Client: The target is an HPF/RaiA family ribosome-associated protein from Cytophagales: MKKIEQFQNIKLDIQAENFDPENYILSRVRHELKKLMRLYGNIVGADVYLQQEGIVGQEHKMARIRVGVPGRDLIAEAISSNWLEAISEVGAKLRNQIQNR

The starting nanobody, numbered sequentially like the target, is: DVQLVESGGGLVQAGGSLRLSCAASGFTISTDSMYWGRQAPGKGREWVSGITGVDGTTAYASSVKGRFTISRDNAKNTLYLQMNNLKPEDTALYYCARSEYIGGRRGKIYWGQGTQVTVSS

Folding the sequences together gives this model.
């Protein structure tokens, strides 16, 4: 799945390798980006990459988000068996990078 | 060329330990996410453990958490899986994998040939 949308005046580019993410996954991505945008007003866009591999219930689930900011882009990734956990961890890592600038 | 070569498998009694190695060439191991998978006869591939390229954060499947430890040695360009308290259900072909990131494009997964782990009761 590849989807480009406008989300709160930033460009959001979502790519999922070989699967179509359920809405709860996409909602968590948007939620984490919204939290980040409250901390930092100069975000210009985000690239989201989701990868899933393996048998049902035992999949590799990886989320990677690259956030466009002035200067060097911020990037974080996390791996889990649970999408909400992976995406929440990415969000936390990005917020930490924003706060340590 | 990208190459992943697993070693360290073998036959071990239940409760025992093994350390698997994955020697990487053609890329720098610290730049991409890496993981271990396994495949038992007649079953699909299952994820075992992963380590992120960005910051080295580790994660584990629930069936191995607390027993297995993933690590990497960037100087040797080698990924490891320390497996403790092995059980017969851990018997499988173990392989390492690289999740390549190509500048905002769809990533490609590279696989090694695997090393056999057999756990006897």
């Amino acid at each position: 799945m590849k989807k480009i949308e406008q989300f709160q005046n930033i460009k959001l580019d979502i790519q999922a390798e070989n699967f179509d993410p359920e809405n709860y996954i996409l909602s968590r991505v948007r939620h984490e980006l919204k939290k980040l945008m409250r901390l930092y007003g100069n975000i210009v866009g985000a690239d989201v990459y989701l990868q899933q591999e393996g048998i049902v219930g035992q999949e590799h689930k990886m989320a990677r988000i690259r956030v466009g900011v002035p200067g060097r882009d911020l990037i974080a990734e996390a791996i889990s068996s649970n999408w909400l956990e992976a995406i929440s961890e990415v969000g936390a890592k990005l917020r930490n990078q924003i706060q340590n600038r | 060329d990208v190459q992943l070569v697993e070693s360290g498998g073998g036959l071990v009694q239940a409760g025992g330990s093994l350390r698997l190695s994955c020697a990487a060439s053609g890329f720098t191991i610290s730049t991409d996410s890496m993981y271990w998978g396994r495949q038992a006869p007649g079953k699909g591939r299952e994820w075992v453990s992963g380590i992120t390229g960005v910051d080295g954060t580790t994660a584990y499947a629930s069936s191995v958490k607390g027993r297995f430890t993933i690590s990497r040695d960037n100087a040797k360009n080698t990924l490891y899986l320390q497996m403790n308290n092995l059980k017969p259900e851990d018997t499988a072909l173990y392989y390492c994998a690289r999740s390549e990131y190509i500048g905002g494009r769809r990533g490609k997964i590279y696989w090694g040939q695997g090393t056999q782990v057999t756990v006897s009761s």

Consultant: All structures and outcomes here come from computation, and none from experiment.

Client: The first trial combines T52F in CDR2 with R106P and I109V in CDR3. What happens?

Consultant: Computed binding goes down sharply, so the starting design remains the parent. There, binder Thr52 lies against target Glu77, Ala78 and Ile79. Binder Arg106 forms a salt bridge with target Glu17 and a hydrogen bond to Asn18, while binder Ile109 rests on target Gln51. The variant has no reliable placement, and this trial alone cannot single out a cause.

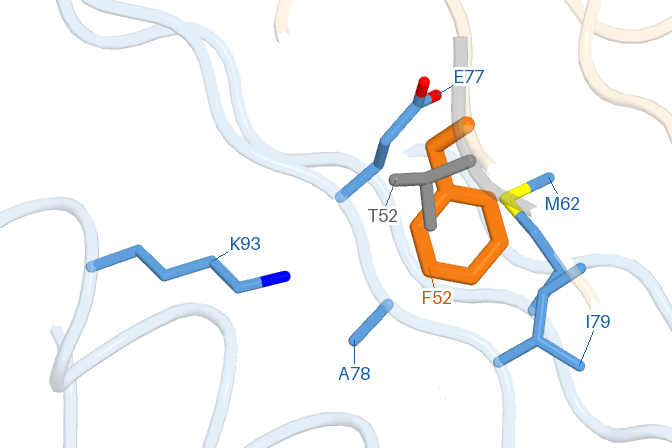
T52F near target Glu77, Ala78 and Ile79, with the old side chain gray, the new one orange and target residues blue. Only one of the repeated predictions is pictured each time, with dashes for its possible hydrogen bonds; the discussion ignores those that don't recur across predictions.

Client: What about just R106P and I109V?

Consultant: The pair is predicted to be tolerated, with no clear gain, and is not kept. Binder Pro106 exchanges arginine's polar contacts for packing against target Tyr49 and Met62, while the shorter Val109 only grazes target Gln51 and Glu53. The comparison points to T52F as the trouble in the first trial.

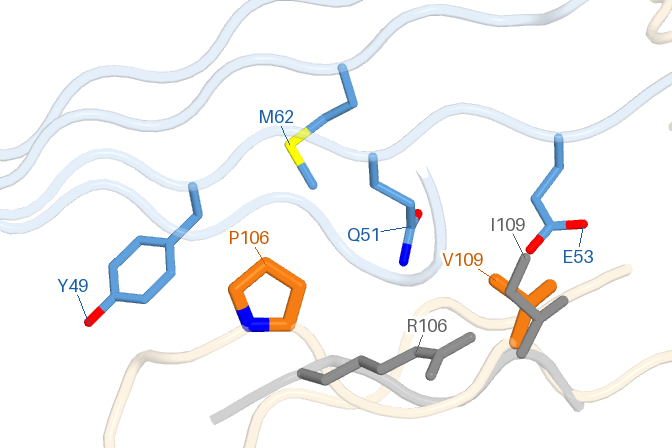
R106P and I109V beside target Tyr49, Gln51, Glu53 and Met62, with the old binder overlaid on the new pose.

Client: How does T52Y with I109F fare?

Consultant: It is predicted to be severely damaging. Aromatic rings replace the threonine against target Glu77 to Ile79 and the isoleucine against target Gln51. Crowding is plausible, but there is no dependable model of the complex to show it at either site.

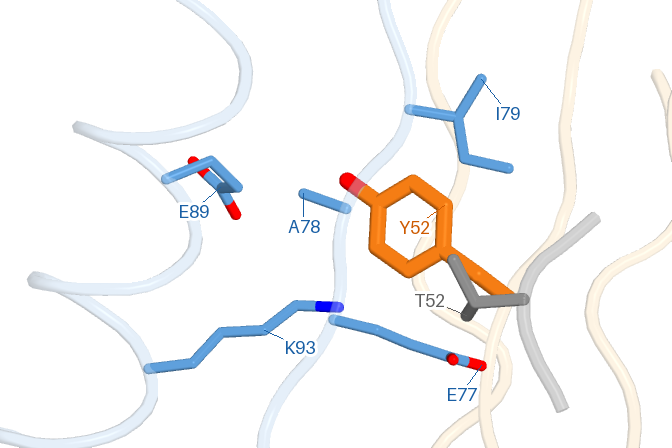
T52Y beside target Glu77, Ala78, Ile79 and Lys93.

Client: And S33V, in CDR1?

Consultant: This substitution is predicted to boost binding, and it enters the parent. Binder Ser33 hydrogen-bonds to target Glu77, whereas valine nestles against target Met62 and Ile79. Nearby, binder Tyr35 gains hydrogen bonds to target Gln51 and His60, plus contact with Ile79. A small nonpolar side chain seems to suit this hydrophobic patch better than a hydroxyl does.

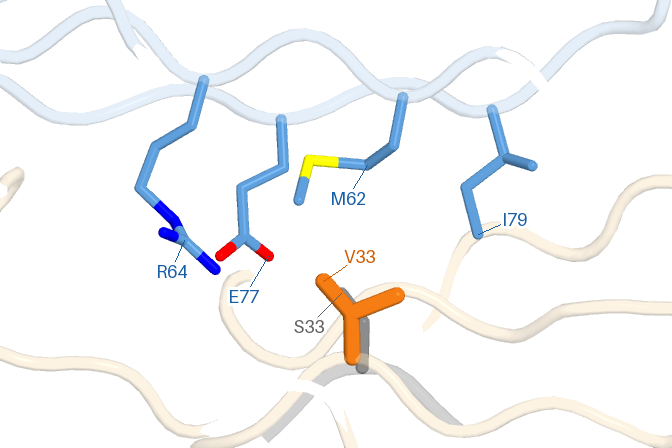
S33V among target Met62, Arg64, Glu77 and Ile79.

Client: What do T52N and R106P do to that parent?

Consultant: They are predicted to diminish binding greatly, and no trustworthy bound arrangement emerges. Since R106P appears in a tolerated pair, suspicion falls on T52N. Asparagine is near threonine in size but lacks its methyl group and early branching, so shape may matter against target Glu77 and Ile79.

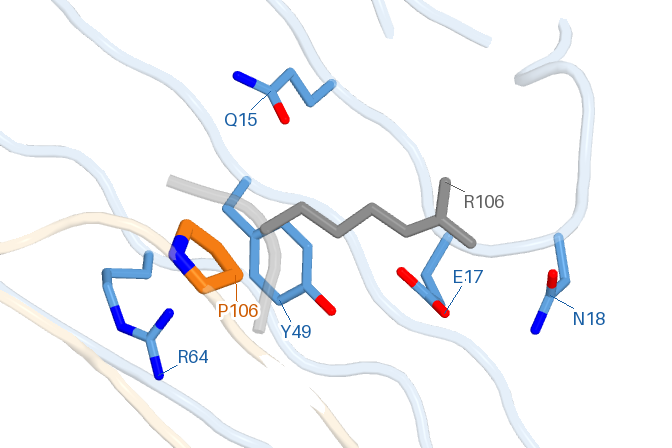
R106P near target Glu17, Asn18 and Tyr49, with the variant overlaid on the parent's pose.

Client: What does G104F do in CDR3?

Consultant: Computed binding is essentially unchanged, and glycine stays. Binder Gly104 only skims the surface, while phenylalanine spreads over target Asp47 to Tyr49 and Arg64 to Arg66, with a backbone hydrogen bond to Arg64. Losses elsewhere may cancel this: binder Val33 leaves target Met62, binder Tyr35 loses its bond to target Gln51, and binder Tyr101 leaves target Ile75.

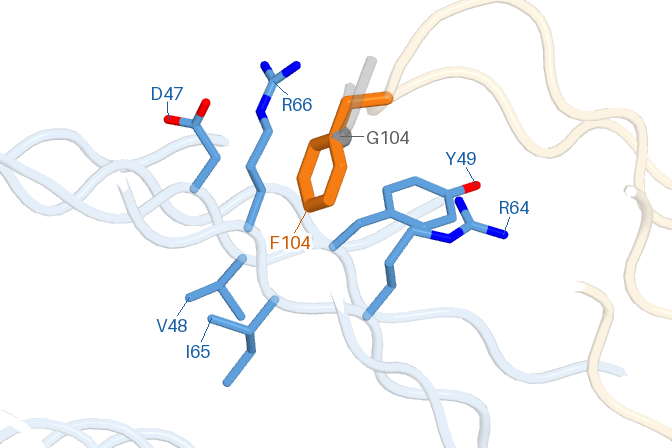
G104F with target Asp47, Tyr49, Arg64 and Arg66.

Client: And G50F, in CDR2?

Consultant: Computed binding drops steeply. Binder Gly50 sits just within reach of target Ile79, and there may be no room for a ring. That remains an inference, because the variant cannot be placed with confidence.

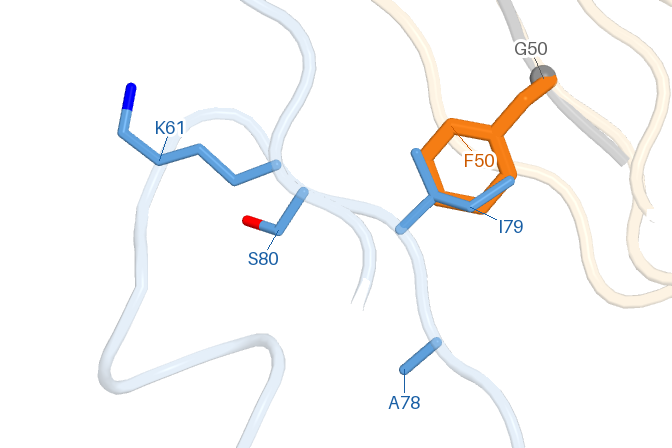
G50F near target Ala78, Ile79 and Ser80, with the variant overlaid on the parent's pose.

Client: Suppose Y101K and R106P come together in CDR3?

Consultant: The pair is predicted to be advantageous, and both are carried forward. Binder Lys101 gives up tyrosine's contact with target Ile75 and forms a salt bridge with Glu77, though it lies against the like-charged Arg64. Binder Pro106 trades the bridge to target Glu17 for packing on Tyr49, Gln51 and Met62. The backbones of binder Gly104 and Gly107 gain hydrogen bonds to target Arg64 and Gln51, respectively, although binder Tyr35 loses its own to Gln51. Proline may help seat the loop, but neither substitution is isolated.

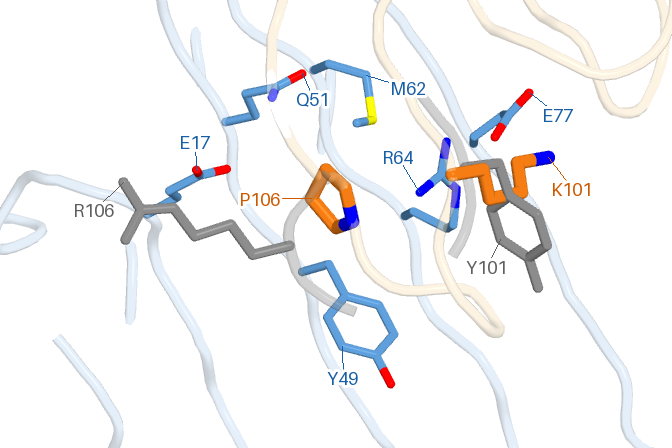
Y101K and R106P with target Tyr49, Met62, Arg64 and Glu77, the old binder overlaid on the new pose.

Client: What follows from Y35N, in CDR1?

Consultant: It is predicted to be highly damaging. Binder Tyr35 leans on target His60 and Ile79, which the shorter asparagine scarcely reaches. The lost packing is the likely cause.

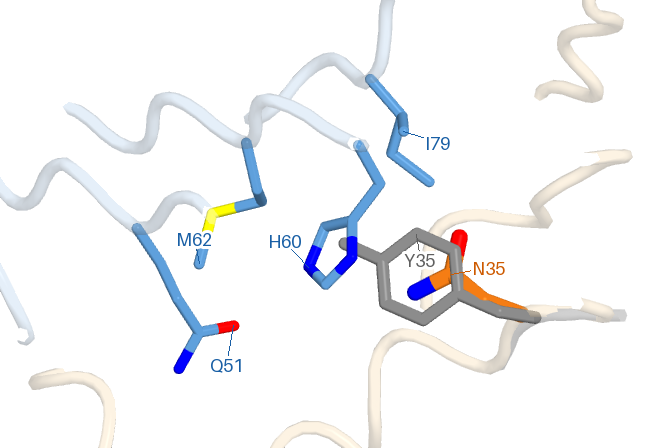
Y35N facing target Gln51, His60, Met62 and Ile79.

Client: And Y35H?

Consultant: Again, computed binding goes far down. Histidine still touches target His60 and Ile79, so the local contacts do not explain the drop. Its smaller, more polar ring may fit less well, and binder Lys101 also loses its salt bridge with target Glu77.

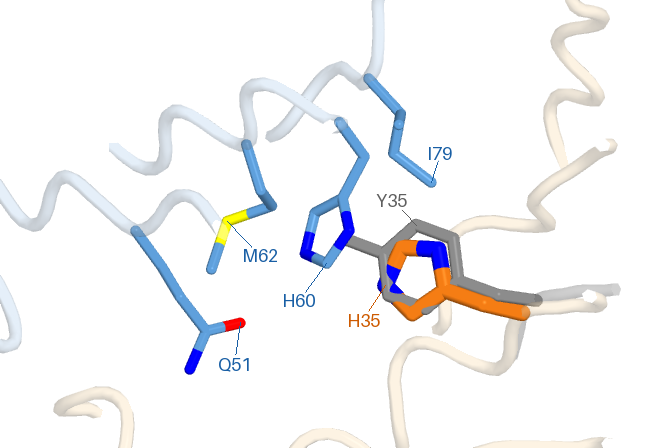
Y35H facing target Gln51, His60, Met62 and Ile79.

Client: What about Y35K, T57Y and K101V, one in each CDR?

Consultant: Together they are predicted to diminish binding severely. They remove the ring against target His60 and Ile79, the threonine that hydrogen-bonds to target Lys93, and the charge paired with target Glu77. With three changes and no credible complex, the blame cannot be divided.

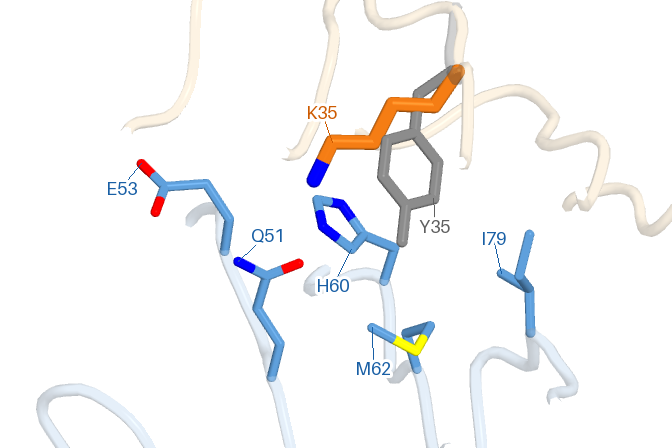
Y35K near target Gln51, His60 and Ile79, with the variant overlaid on the parent's pose.

Client: How about V54I in CDR2, with K101D and R105K in CDR3?

Consultant: Computed binding goes up, making this the new parent. Binder Ile54 keeps the backbone hydrogen bond to target Glu77 and extends its packing along the strand to Ile75 and Ala76. Binder Asp101 loses the bridge to target Glu77 and hardly contacts Arg64, but it removes the like-charge pairing there. Binder Lys105 stays on target Tyr49 and adds a hydrogen bond to Gln15, while framework Trp111 gains one to target Glu53. Any of the three substitutions could contribute.

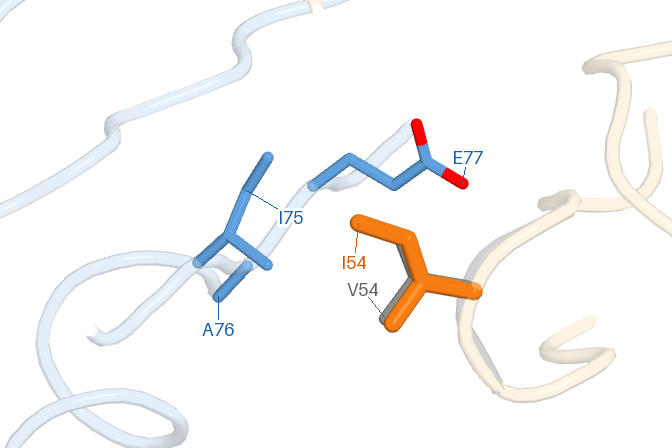
V54I alongside target Ile75, Ala76 and Glu77.

Client: What does Y35R do here?

Consultant: The substitution is predicted to be very damaging. Arginine hydrogen-bonds to target Gln51 and His60 but gives up Ile79, and binder Trp111 loses its bond to target Glu53. Extra polar contacts apparently cannot replace the fit of tyrosine's broad ring.

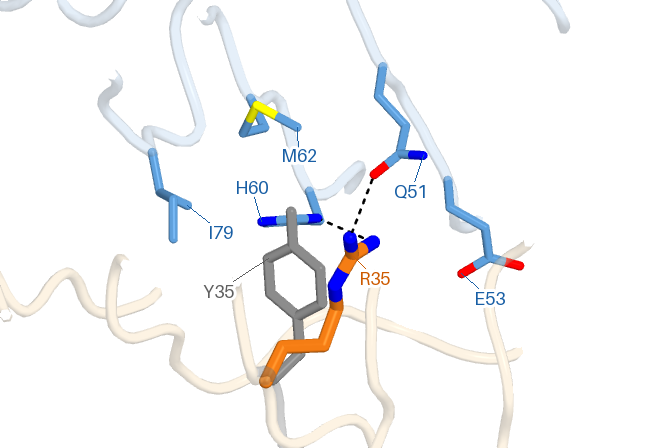
Y35R among target Gln51, Glu53, His60 and Ile79.

Client: And S99N with G104F, both in CDR3?

Consultant: Computed binding goes down. Binder Asn99 hydrogen-bonds to target Gln51 as serine does, and binder Phe104 adds broad packing that includes target Tyr49, Arg66 and Ile75. However, binder Lys105 loses its bond to target Gln15, and binder Trp111 its packing on target Glu53, which may outweigh the gains.

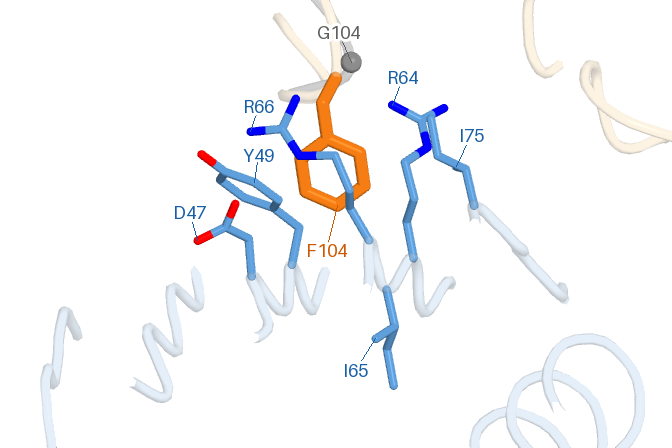
G104F with target Asp47, Tyr49, Arg64, Arg66 and Ile75.

Client: What about T52Y with A59L, both in CDR2?

Consultant: They are predicted to diminish binding drastically. Binder Thr52 and Ala59 both touch target Ile79, so larger side chains could hold the loop away from that strand. The variant's position is too uncertain to confirm this.

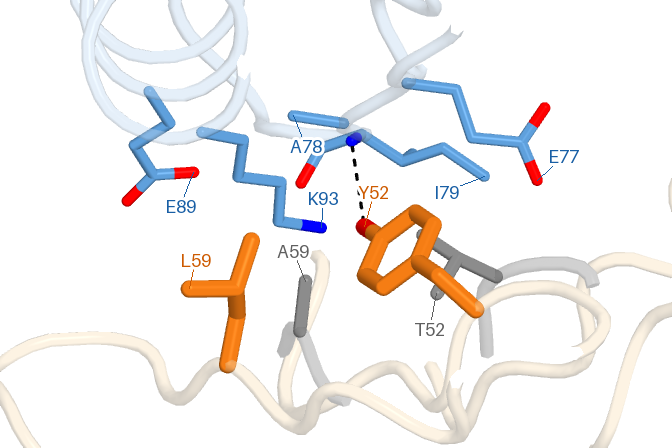
T52Y and A59L near target Glu77, Ile79, Glu89 and Lys93.

Client: How does G104F fare alone on this parent?

Consultant: It is predicted to be damaging, even without S99N. The backbone bond to target Arg64 persists, the ring meets target Arg66 and Ile75, and binder Asp101 gains a salt bridge with Arg64. These contacts do not explain the decline. Since an earlier parent tolerates the substitution, the value of glycine's flexibility may depend on the surrounding loop.

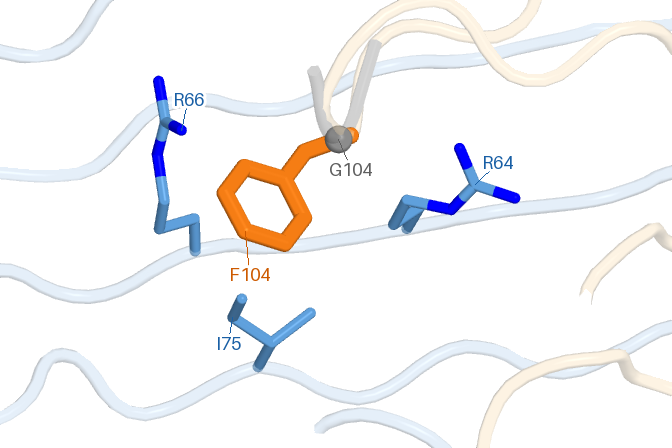
G104F beside target Arg64, Arg66 and Ile75.

Client: And A59L with the CDR3 substitutions S99R and G103N?

Consultant: Computed binding falls a long way. Binder Leu59 reaches target Ser80, binder Arg99 forms a salt bridge with target Glu17, and binder Asn103 makes a backbone hydrogen bond with target Arg66. But framework Glu46 loses contact with target Gln58, and framework Trp47 loses both its backbone pairing with Gln58 and its packing on target Ile79. Disturbing that anchor may cost more than the additions return.

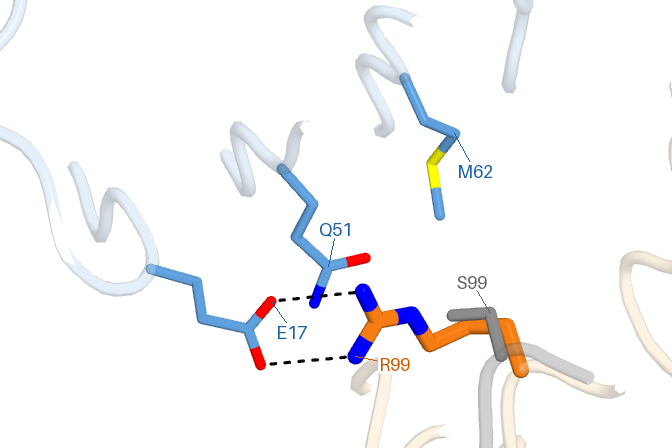
S99R near target Glu17, Gln51 and Met62.

Client: What does T52F do by itself?

Consultant: It is predicted to be severely damaging, with no convincing bound structure. This isolates binder position 52, where threonine fits against target Glu77 and Ile79. Together with the tyrosine and asparagine variants, it suggests a site that needs threonine's compact, branched shape.

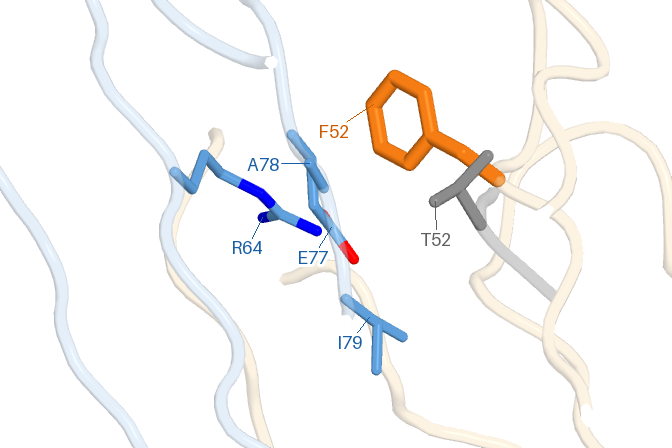
T52F near target Arg64, Glu77, Ala78 and Ile79.

Client: Which design ranks best overall?

Consultant: The one carrying S33V, V54I, Y101D, R105K and R106P. Its predicted binding is far better than the starting design's, and its interface is modelled with confidence. Its sequence is: DVQLVESGGGLVQAGGSLRLSCAASGFTISTDVMYWGRQAPGKGREWVSGITGIDGTTAYASSVKGRFTISRDNAKNTLYLQMNNLKPEDTALYYCARSEDIGGKPGKIYWGQGTQVTVSS

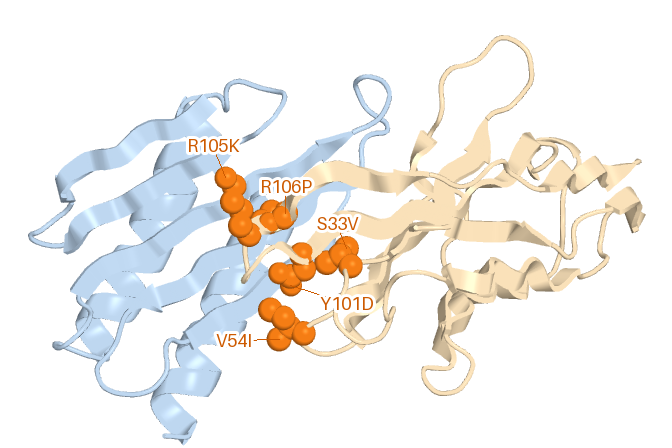
The whole final complex, with the target pale blue, the binder pale orange and side chains that differ from the start as orange spheres.

Client: So what does this target want from a binder?

Consultant: The predictions favor close packing around target Ile79, supplied by a small hydrophobic binder Val33, aromatic Tyr35, compact Thr52 and small Ala59. Binder Ile54 extends that cover along the strand, binder Asp55 and Thr57 offer polar partners to target Lys93, and framework Trp47 pairs with the backbone of target Gln58.

In CDR3, they favor a loop with Pro106 against target Tyr49 and Met62, Lys105 reaching target Gln15, and Gly104 and Gly107 making backbone bonds to target Arg64 and Gln51. Support for the substitutions at binder positions 54, 101, 105 and 106 comes only from combinations.

They argue against replacing binder Tyr35 or Thr52 and against adding bulk at Gly50, at Gly104 in the final loop, or possibly at Ala59. Added contacts do not reliably raise computed binding, especially when existing ones are lost in exchange.